Side-chain replacements in a minibinder against a TusE/DsrC/DsvC family sulfur relay protein

The target is a TusE/DsrC/DsvC family sulfur relay protein from a Hyphomicrobiales bacterium.

Target sequence: MHDILHPSQTGQNNEFPNAPVGWTTTEAQEKALAFGIKLGEDHWELVKVLQGCYAEDQNPPVRRLCDALAAVFKPRGGRKYLQQLFPGGPVTQGCAIAGLEPPAGTTNGSVGSVQ

Starting minibinder: SEEEREEVDRFLDMVRDYFEEIKNSGLSSEEKRKRILRVKSYIDEMAKERGNEYLAERLEELVKAILREIDELDQ

Backbone model:
Amino acid sequence: MHDILHPSQTGQNNEFPNAPVGWTTTEAQEKALAFGIKLGEDHWELVKVLQGCYAEDQNPPVRRLCDALAAVFKPRGGRKYLQQLFPGGPVTQGCAIAGLEPPAGTTNGSVGSVQ
Amino acid sequence: SEEEREEVDRFLDMVRDYFEEIKNSGLSSEEKRKRILRVKSYIDEMAKERGNEYLAERLEELVKAILREIDELDQ
């Protein structure tokens, strides 16, 4: 167990080692709330997976993000479960919550797509 | 429509719960107001993108009520 009962005010703690500078779990929770999402353990794990992908490649293709999430969440229900966690799209909503720019083809007017 | 309004009302129940957590926290009143207004701005942006005037109006009412409650705690 390591819940966000008292979220860190820094994005560089051991809990989120790849967080962007200035990112906080409090702002992430508030952004998620705007999507109608109350963040739980699986949501936070998705955030960590996305942040890790961006640490390896600052401009990851959307397919790489989708594959990374699918690999981690396959035993938990895969794509259907990801859609339940993030109804507006696990990549689109997950990147917004994680403080990451969404990949090319999902930004600039894209609205809550399945990606 | 009535279905859209019900969805908005359920969504705003979640928002109210979060605002209550902020109100009842140990934060200063200034910090409480700051965080509530930040959440309002995120939701207003989404309401504008969707053209959802009902959501914007109901959120305004909710924010006014919670800020009044916070002001009362300052006394």
């Amino acid at each position: 167990m390591h819940d966000i009962l008292h979220p860190s005010q820094t994005g560089q703690n051991n809990e989120f080692p790849n967080a962007p500078v200035g990112w906080t779990t409090t702002e992430a929770q508030e952004k998620a709330l705007a999507f109608g999402i109350k963040l739980g353990e699986d949501h936070w794990e998705l955030v960590k997976v996305l942040q890790g992908c961006y640490a390896e490649d600052q401009n990851p293709p959307v397919r790489r993000l989708c594959d990374a999430l699918a690999a981690v969440f396959k035993p938990r229900g895969g794509r259907k479960y990801l859609q339940q966690l993030f109804p507006g799209g696990p990549v689109t909503q997950g990147c917004a919550i994680a403080g990451l720019e969404p990949p090319a083809g999902t930004t600039n007017g894209s609205v809550g797509s399945v990606q | 429509s009535e279905e859209e309004r019900e969805e908005v009302d359920r969504f705003l129940d979640m928002v109210r719960d979060y605002f209550e957590e902020i109100k009842n926290s140990g934060l200063s009143s200034e910090e409480k107001r700051k965080r509530i207004l930040r959440v309002k701005s995120y939701i207003d942006e989404m309401a504008k993108e969707r053209g959802n005037e009902y959501l914007a109006e109901r959120l305004e009412e909710l924010v006014k009520a919670i800020l009044r409650e916070i002001d009362e705690l300052d006394q």

Every structure and outcome here is a computational prediction, and none comes from an experiment.

Is it true that R35Q would cost the binder some of its binding? Yes, binding is predicted to weaken. Arg35, on the binder's second helix, forms a salt bridge with the target's Glu30. Glutamine is shorter and neutral, so lost charge attraction is a likely cause. The mutant has no reliable pose in which to check this, and the starting design remains the running best.

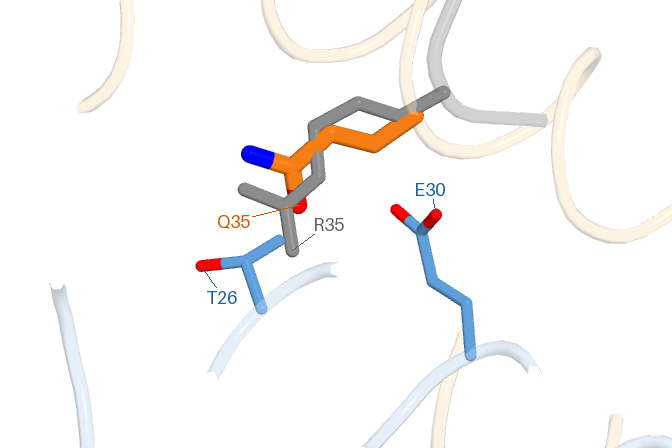
R35Q near target Thr26 and Glu30, with the old side chain in gray, the new one in orange and target residues in blue. The close-ups each come from a single predicted structure, whose polar contacts are dashed; the text counts only contacts that most of the models share.

If we introduce Y18I, should we expect the binder to improve? No, expect a steep decline. Tyr18, on the binder's first helix, hydrogen-bonds to target Glu30 and lies against both Glu30 and Leu33. Isoleucine keeps a greasy surface but has neither the reach nor a hydrogen-bond donor, which suggests that hydrophobic contact alone is not enough here. The mutant cannot be placed on the target with confidence, and Tyr18 stays.

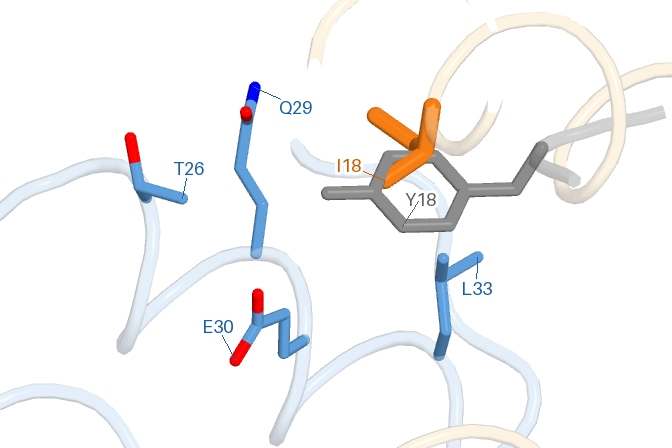
Y18I with target Thr26, Gln29, Glu30 and Leu33.

Does binding rise after V15T and V39G? No, it is predicted to fall sharply. The binder's Val15, on the first helix, touches target Leu33, and its Val39, on the second, touches target Glu30. Threonine puts a hydroxyl into a nonpolar contact, while glycine removes a side chain and tends to loosen a helix. Either could be responsible, and the mutant's pose is too uncertain to show what happens. Both valines are kept.

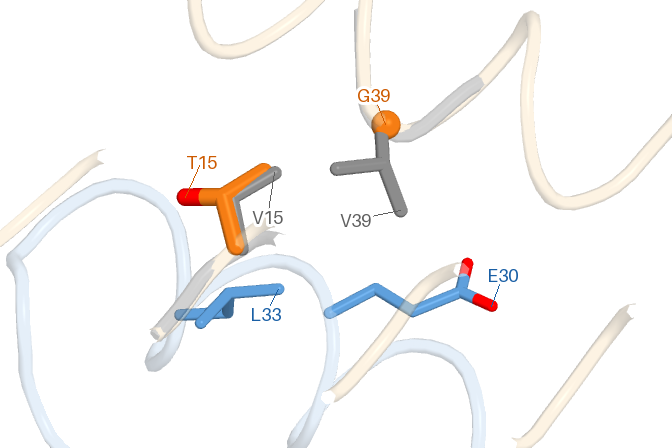
V15T and V39G laid onto the earlier design's pose, beside target Glu30 and Leu33.

Can M46V and K64R be regarded as beneficial for engaging the target? Yes, the pair is predicted to be beneficial. Met46, on the binder's second helix, only grazes target Ala34, whereas valine sits against both Ala34 and Phe35. A compact, branched side chain may suit this nonpolar patch better than a long, flexible one. Position 64, on the binder's third helix, makes no lasting target contact as lysine or arginine, and the binder's Met14 loses its packing with target Leu33 and Gly36.

The contacts point toward Val46, but neither replacement is tested alone, so the gain belongs to the pair. Both are carried forward in the new running best.

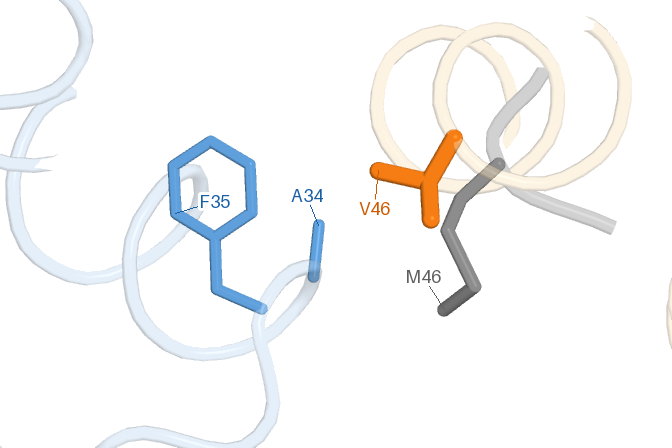
M46V beside target Ala34 and Phe35.

Is it true that F11D and M14F would weaken binding? Yes, and the predicted loss is large. Both positions lie on the binder's first helix. Phe11 rests on target Ala34, but aspartate holds no steady contact, and position 14 just brushes target Leu33 as either methionine or phenylalanine. Aspartate is short and charged and cannot donate a hydrogen bond, so it seems a poor match for nonpolar surface and backbone carbonyls. The new ring at 14 may contribute to the loss too, and neither replacement is kept.

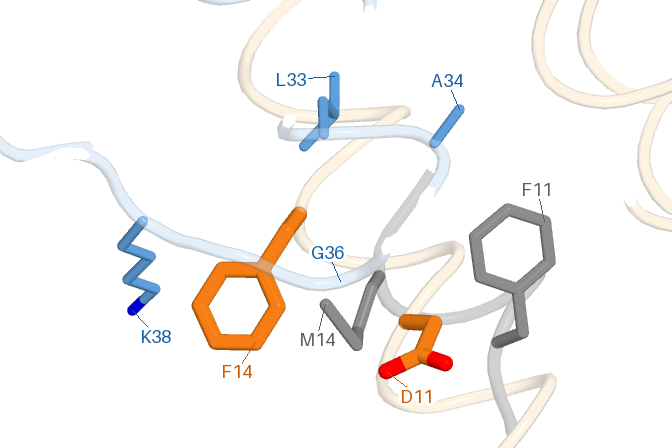
F11D and M14F with target Leu33, Ala34, Gly36 and Lys38.

Should we expect an improvement from V39L and Y42D? No, expect a large decline. On the binder's second helix, Val39 meets target Glu30, and Tyr42 covers Glu30 and Lys31. Aspartate gives up the broad ring and brings a negative charge close to Glu30, while leucine may crowd the space that valine fills. These remain inferences, since the replacements come together and no dependable pose emerges. The running best is unchanged.

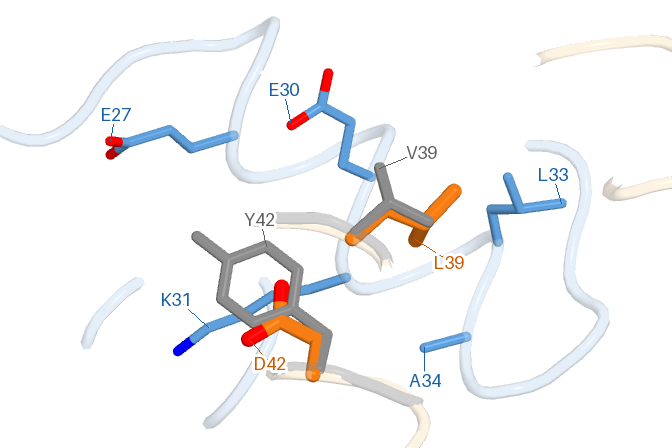
V39L and Y42D laid onto the earlier design's pose, with target Glu27, Glu30, Lys31, Leu33 and Ala34.

Does binding rise with Y18R and V46E? No, it falls a long way in the prediction. The binder's Arg18 still touches target Leu33 but loses both of tyrosine's interactions with Glu30. Its Glu46 reaches target Ala34 and Phe35 as valine does, though it now lays a charge on a nonpolar patch, where shedding water is probably costly. The binder's Met14 regains contact with Leu33, which does not compensate. Either replacement could account for the drop, and both are discarded.

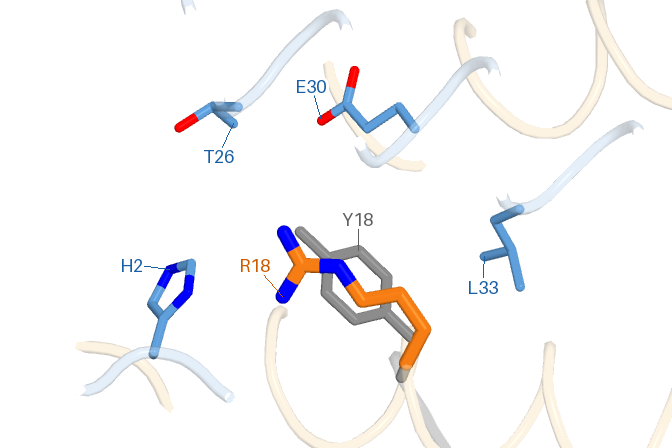
Y18R with target His2, Thr26, Glu30 and Leu33.

Can F11W and V39A be considered helpful for engaging the target? No, they are predicted to be strongly detrimental. The binder's Trp11 keeps the contact with target Ala34, adds Gly36 and hydrogen-bonds to the backbone of Leu33, while its Ala39 still touches Glu30. Elsewhere, the binder's Met14 picks up target Lys38, its Arg35 trades the Glu30 salt bridge for contact with Thr26, and its Val46 leaves target Phe35.

A larger ring on one helix and a smaller side chain on the other may shift how the binder sits. New contacts do not guarantee a better design, and the pair is dropped.

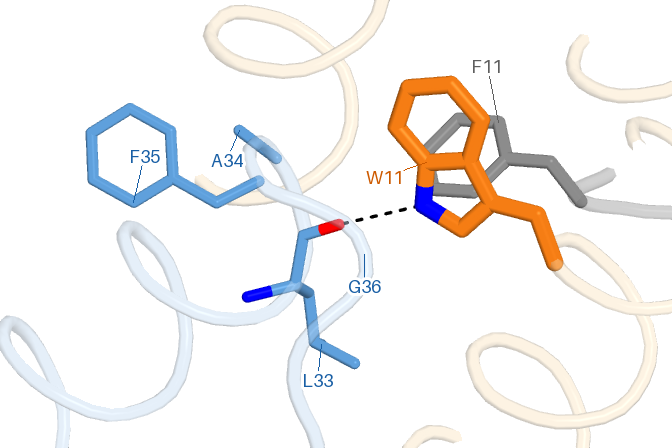
F11W with target Leu33, Ala34, Phe35 and Gly36.

Is it true that F11H would cost the binder some binding? No, it is predicted to gain binding. Where the binder's Phe11 simply rests on target Ala34, histidine lies against Gly36 and is modelled hydrogen-bonding to the backbone of Leu33, Ala34 and Gly36, perhaps not all at once. The binder's Met14 also gains packing with target Leu33, Gly36 and Ile37.

Here a target helix ends in a loop, and the last turn of a helix typically leaves carbonyl oxygens without partners. A small ring that donates hydrogen bonds plausibly satisfies them without crowding the site. His11 joins Val46 and Arg64 in the running best.

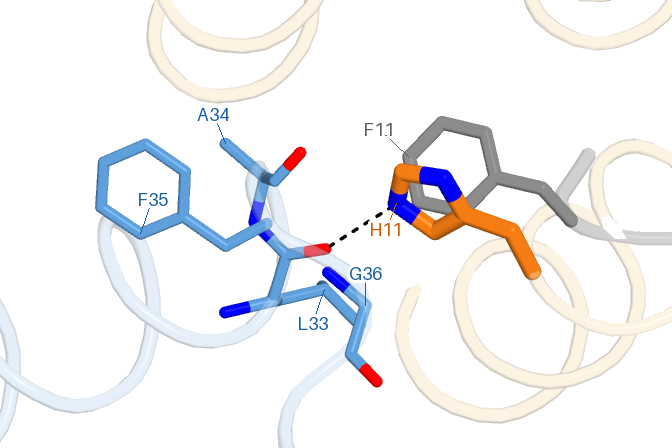
F11H with target Leu33, Ala34, Phe35 and Gly36.

If we make V15I and Y18R, should the binder improve? No, expect no meaningful change. The binder's Ile15 touches target Leu33 just as valine does. Its Arg18 also touches Leu33 and this time forms a salt bridge with Glu30, which may stand in for tyrosine's hydrogen bond. Arginine is therefore tolerable in this setting, which casts more suspicion on V46E in the earlier pairing, although the backgrounds differ. The running best keeps Val15 and Tyr18.

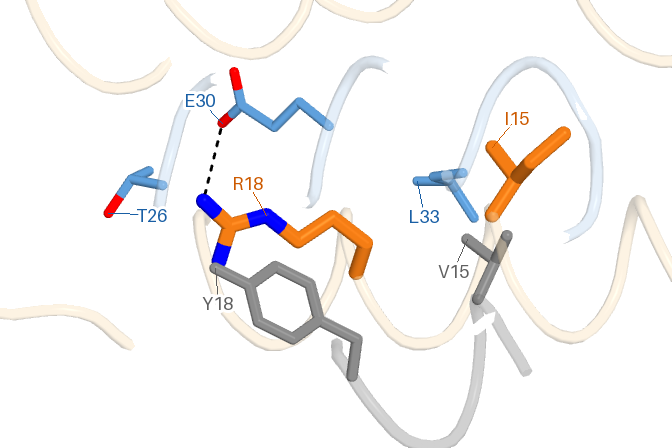
V15I and Y18R with target Thr26, Glu30 and Leu33.

Does binding go up after V46A? No, it is predicted to fall. The binder's Val46 sits against target Ala34 and Phe35, whereas alanine misses Phe35 and hardly reaches Ala34. This single replacement supports the idea that the patch needs a side chain large enough to cover it. Val46 is retained.

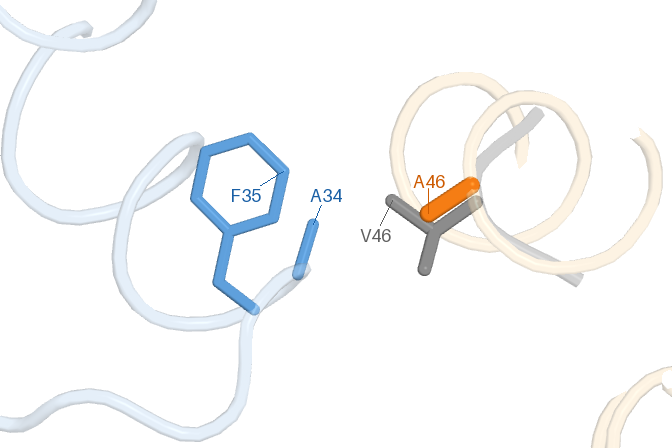
V46A beside target Ala34 and Phe35.

Can H11W and M14Y be regarded as beneficial? No, the prediction is that they are highly detrimental. The binder's Trp11 touches target Ala34, Phe35 and Gly36, but of histidine's backbone hydrogen bonds it keeps only the one to Leu33. The binder's Met14 spans target Leu33, Gly36, Ile37 and Lys38, while tyrosine reaches only Leu33 and Lys38. Two bulky rings probably follow the loop less closely than a small ring and a flexible chain. Their separate effects are unknown, and neither is adopted.

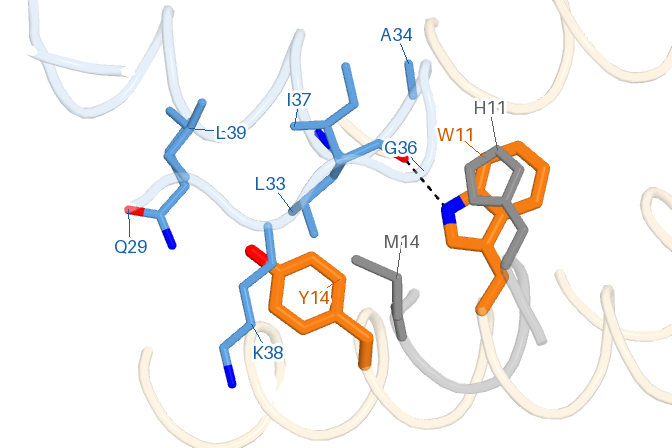
H11W and M14Y with target Leu33, Ala34, Gly36, Ile37 and Lys38.

Is it true that V15W and Y18H would cost binding? Yes, a great deal is predicted to be lost. The binder's Trp15 touches target Leu33 and hydrogen-bonds to its backbone, while His18 keeps Leu33 but no longer reaches Glu30. The binder's His11, though unchanged, loses all its backbone hydrogen bonds. Tryptophan may displace it from the end of the target helix, but the missing link to Glu30 could matter as well. The pair is set aside.

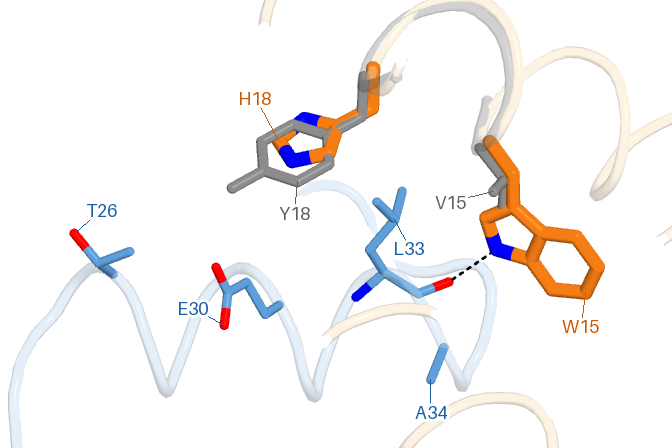
V15W and Y18H with target Thr26, Glu30, Leu33 and Ala34.

If we introduce R38S, should we expect an improvement? No, expect a decline. The binder's Arg38, on the second helix, forms a salt bridge with target Glu30, which serine scarcely touches. The binder's His11 also loses its hydrogen bond to the backbone of target Ala34. Removing a long, positive side chain from beside an acidic residue is a plausible cause, and Arg38 stays.

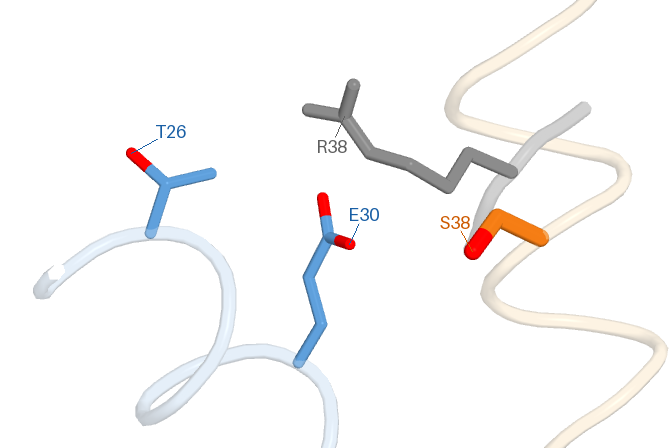
R38S near target Thr26 and Glu30.

Does binding rise after Y42K? No, the modelled binding falls. The binder's Lys42 touches target Glu30 and Lys31 just as tyrosine does, so the contacts alone do not explain the result. A flat ring may cover those side chains better than a flexible chain, and the new charge may be unwelcome beside Lys31. Tyr42 is kept.

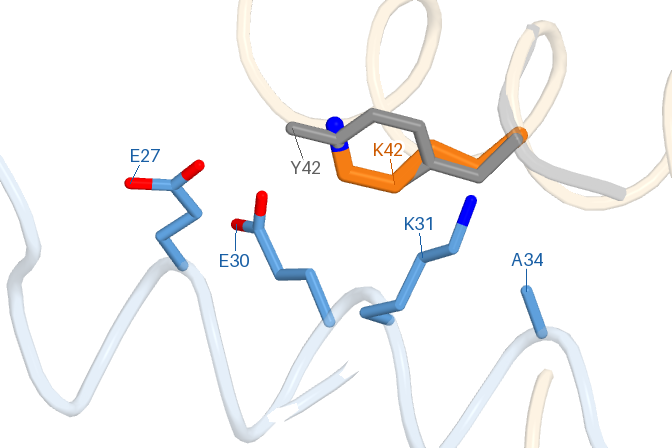
Y42K with target Glu27, Glu30, Lys31 and Ala34.

Can R38K be regarded as beneficial for engaging the target? No, it is predicted to be inconsequential. Lysine at binder position 38 loses arginine's salt bridge with target Glu30 and makes no steady contact in its place. Since serine does worse and lysine does not, a long, positive side chain near Glu30 may matter more than one fixed salt bridge. The running best keeps Arg38.

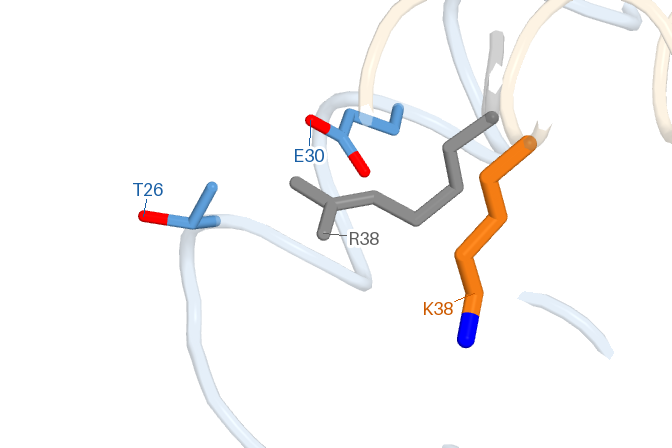
R38K near target Thr26 and Glu30.

Which design comes out best overall? It is the one carrying F11H, M46V and K64R, which has a confidently modelled interface and is predicted to bind far better than the start.

Final minibinder: SEEEREEVDRHLDMVRDYFEEIKNSGLSSEEKRKRILRVKSYIDEVAKERGNEYLAERLEELVRAILREIDELDQ

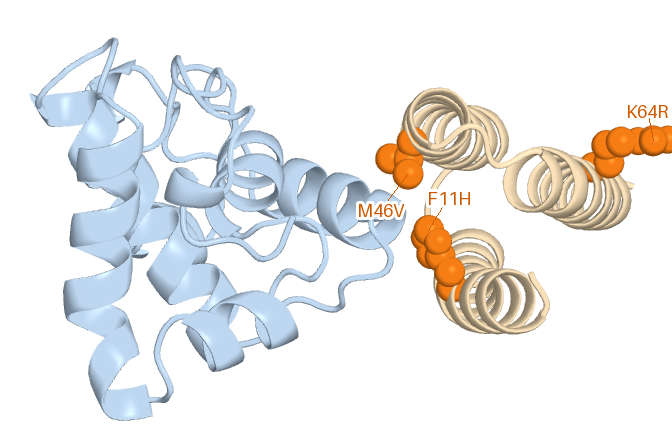
The final complex, with the target in pale blue, the binder in pale orange and the side chains that differ from the start as orange spheres.

What does this target want from a binder? The predictions favor two helices laid over the target's stretch from Glu30 to Lys38. On the binder's first helix, they favor histidine at 11 to hydrogen-bond with the backbone where the target helix ends, flexible methionine at 14 along the loop, and valine or possibly isoleucine at 15 against target Leu33. Position 18 does best when it reaches target Glu30 with a polar group, as tyrosine does and arginine sometimes can.

On the binder's second helix, they favor arginine or lysine at 38, valine at 39 and tyrosine at 42 around target Glu30 and Lys31. They also favor arginine over glutamine at 35, though its salt bridge is not seen in the final design. The binder's Ile43, never varied, rests on target Ala34, and valine at 46 covers Ala34 and Phe35.

The predictions argue against isoleucine at binder position 18, lysine at 42, and very short side chains at 38 or 46. They also disfavor acidic residues at 11, 42 or 46, tryptophan at 11 or 15, aromatic rings at 14 and departures from valine at 39, though that evidence comes only from paired replacements.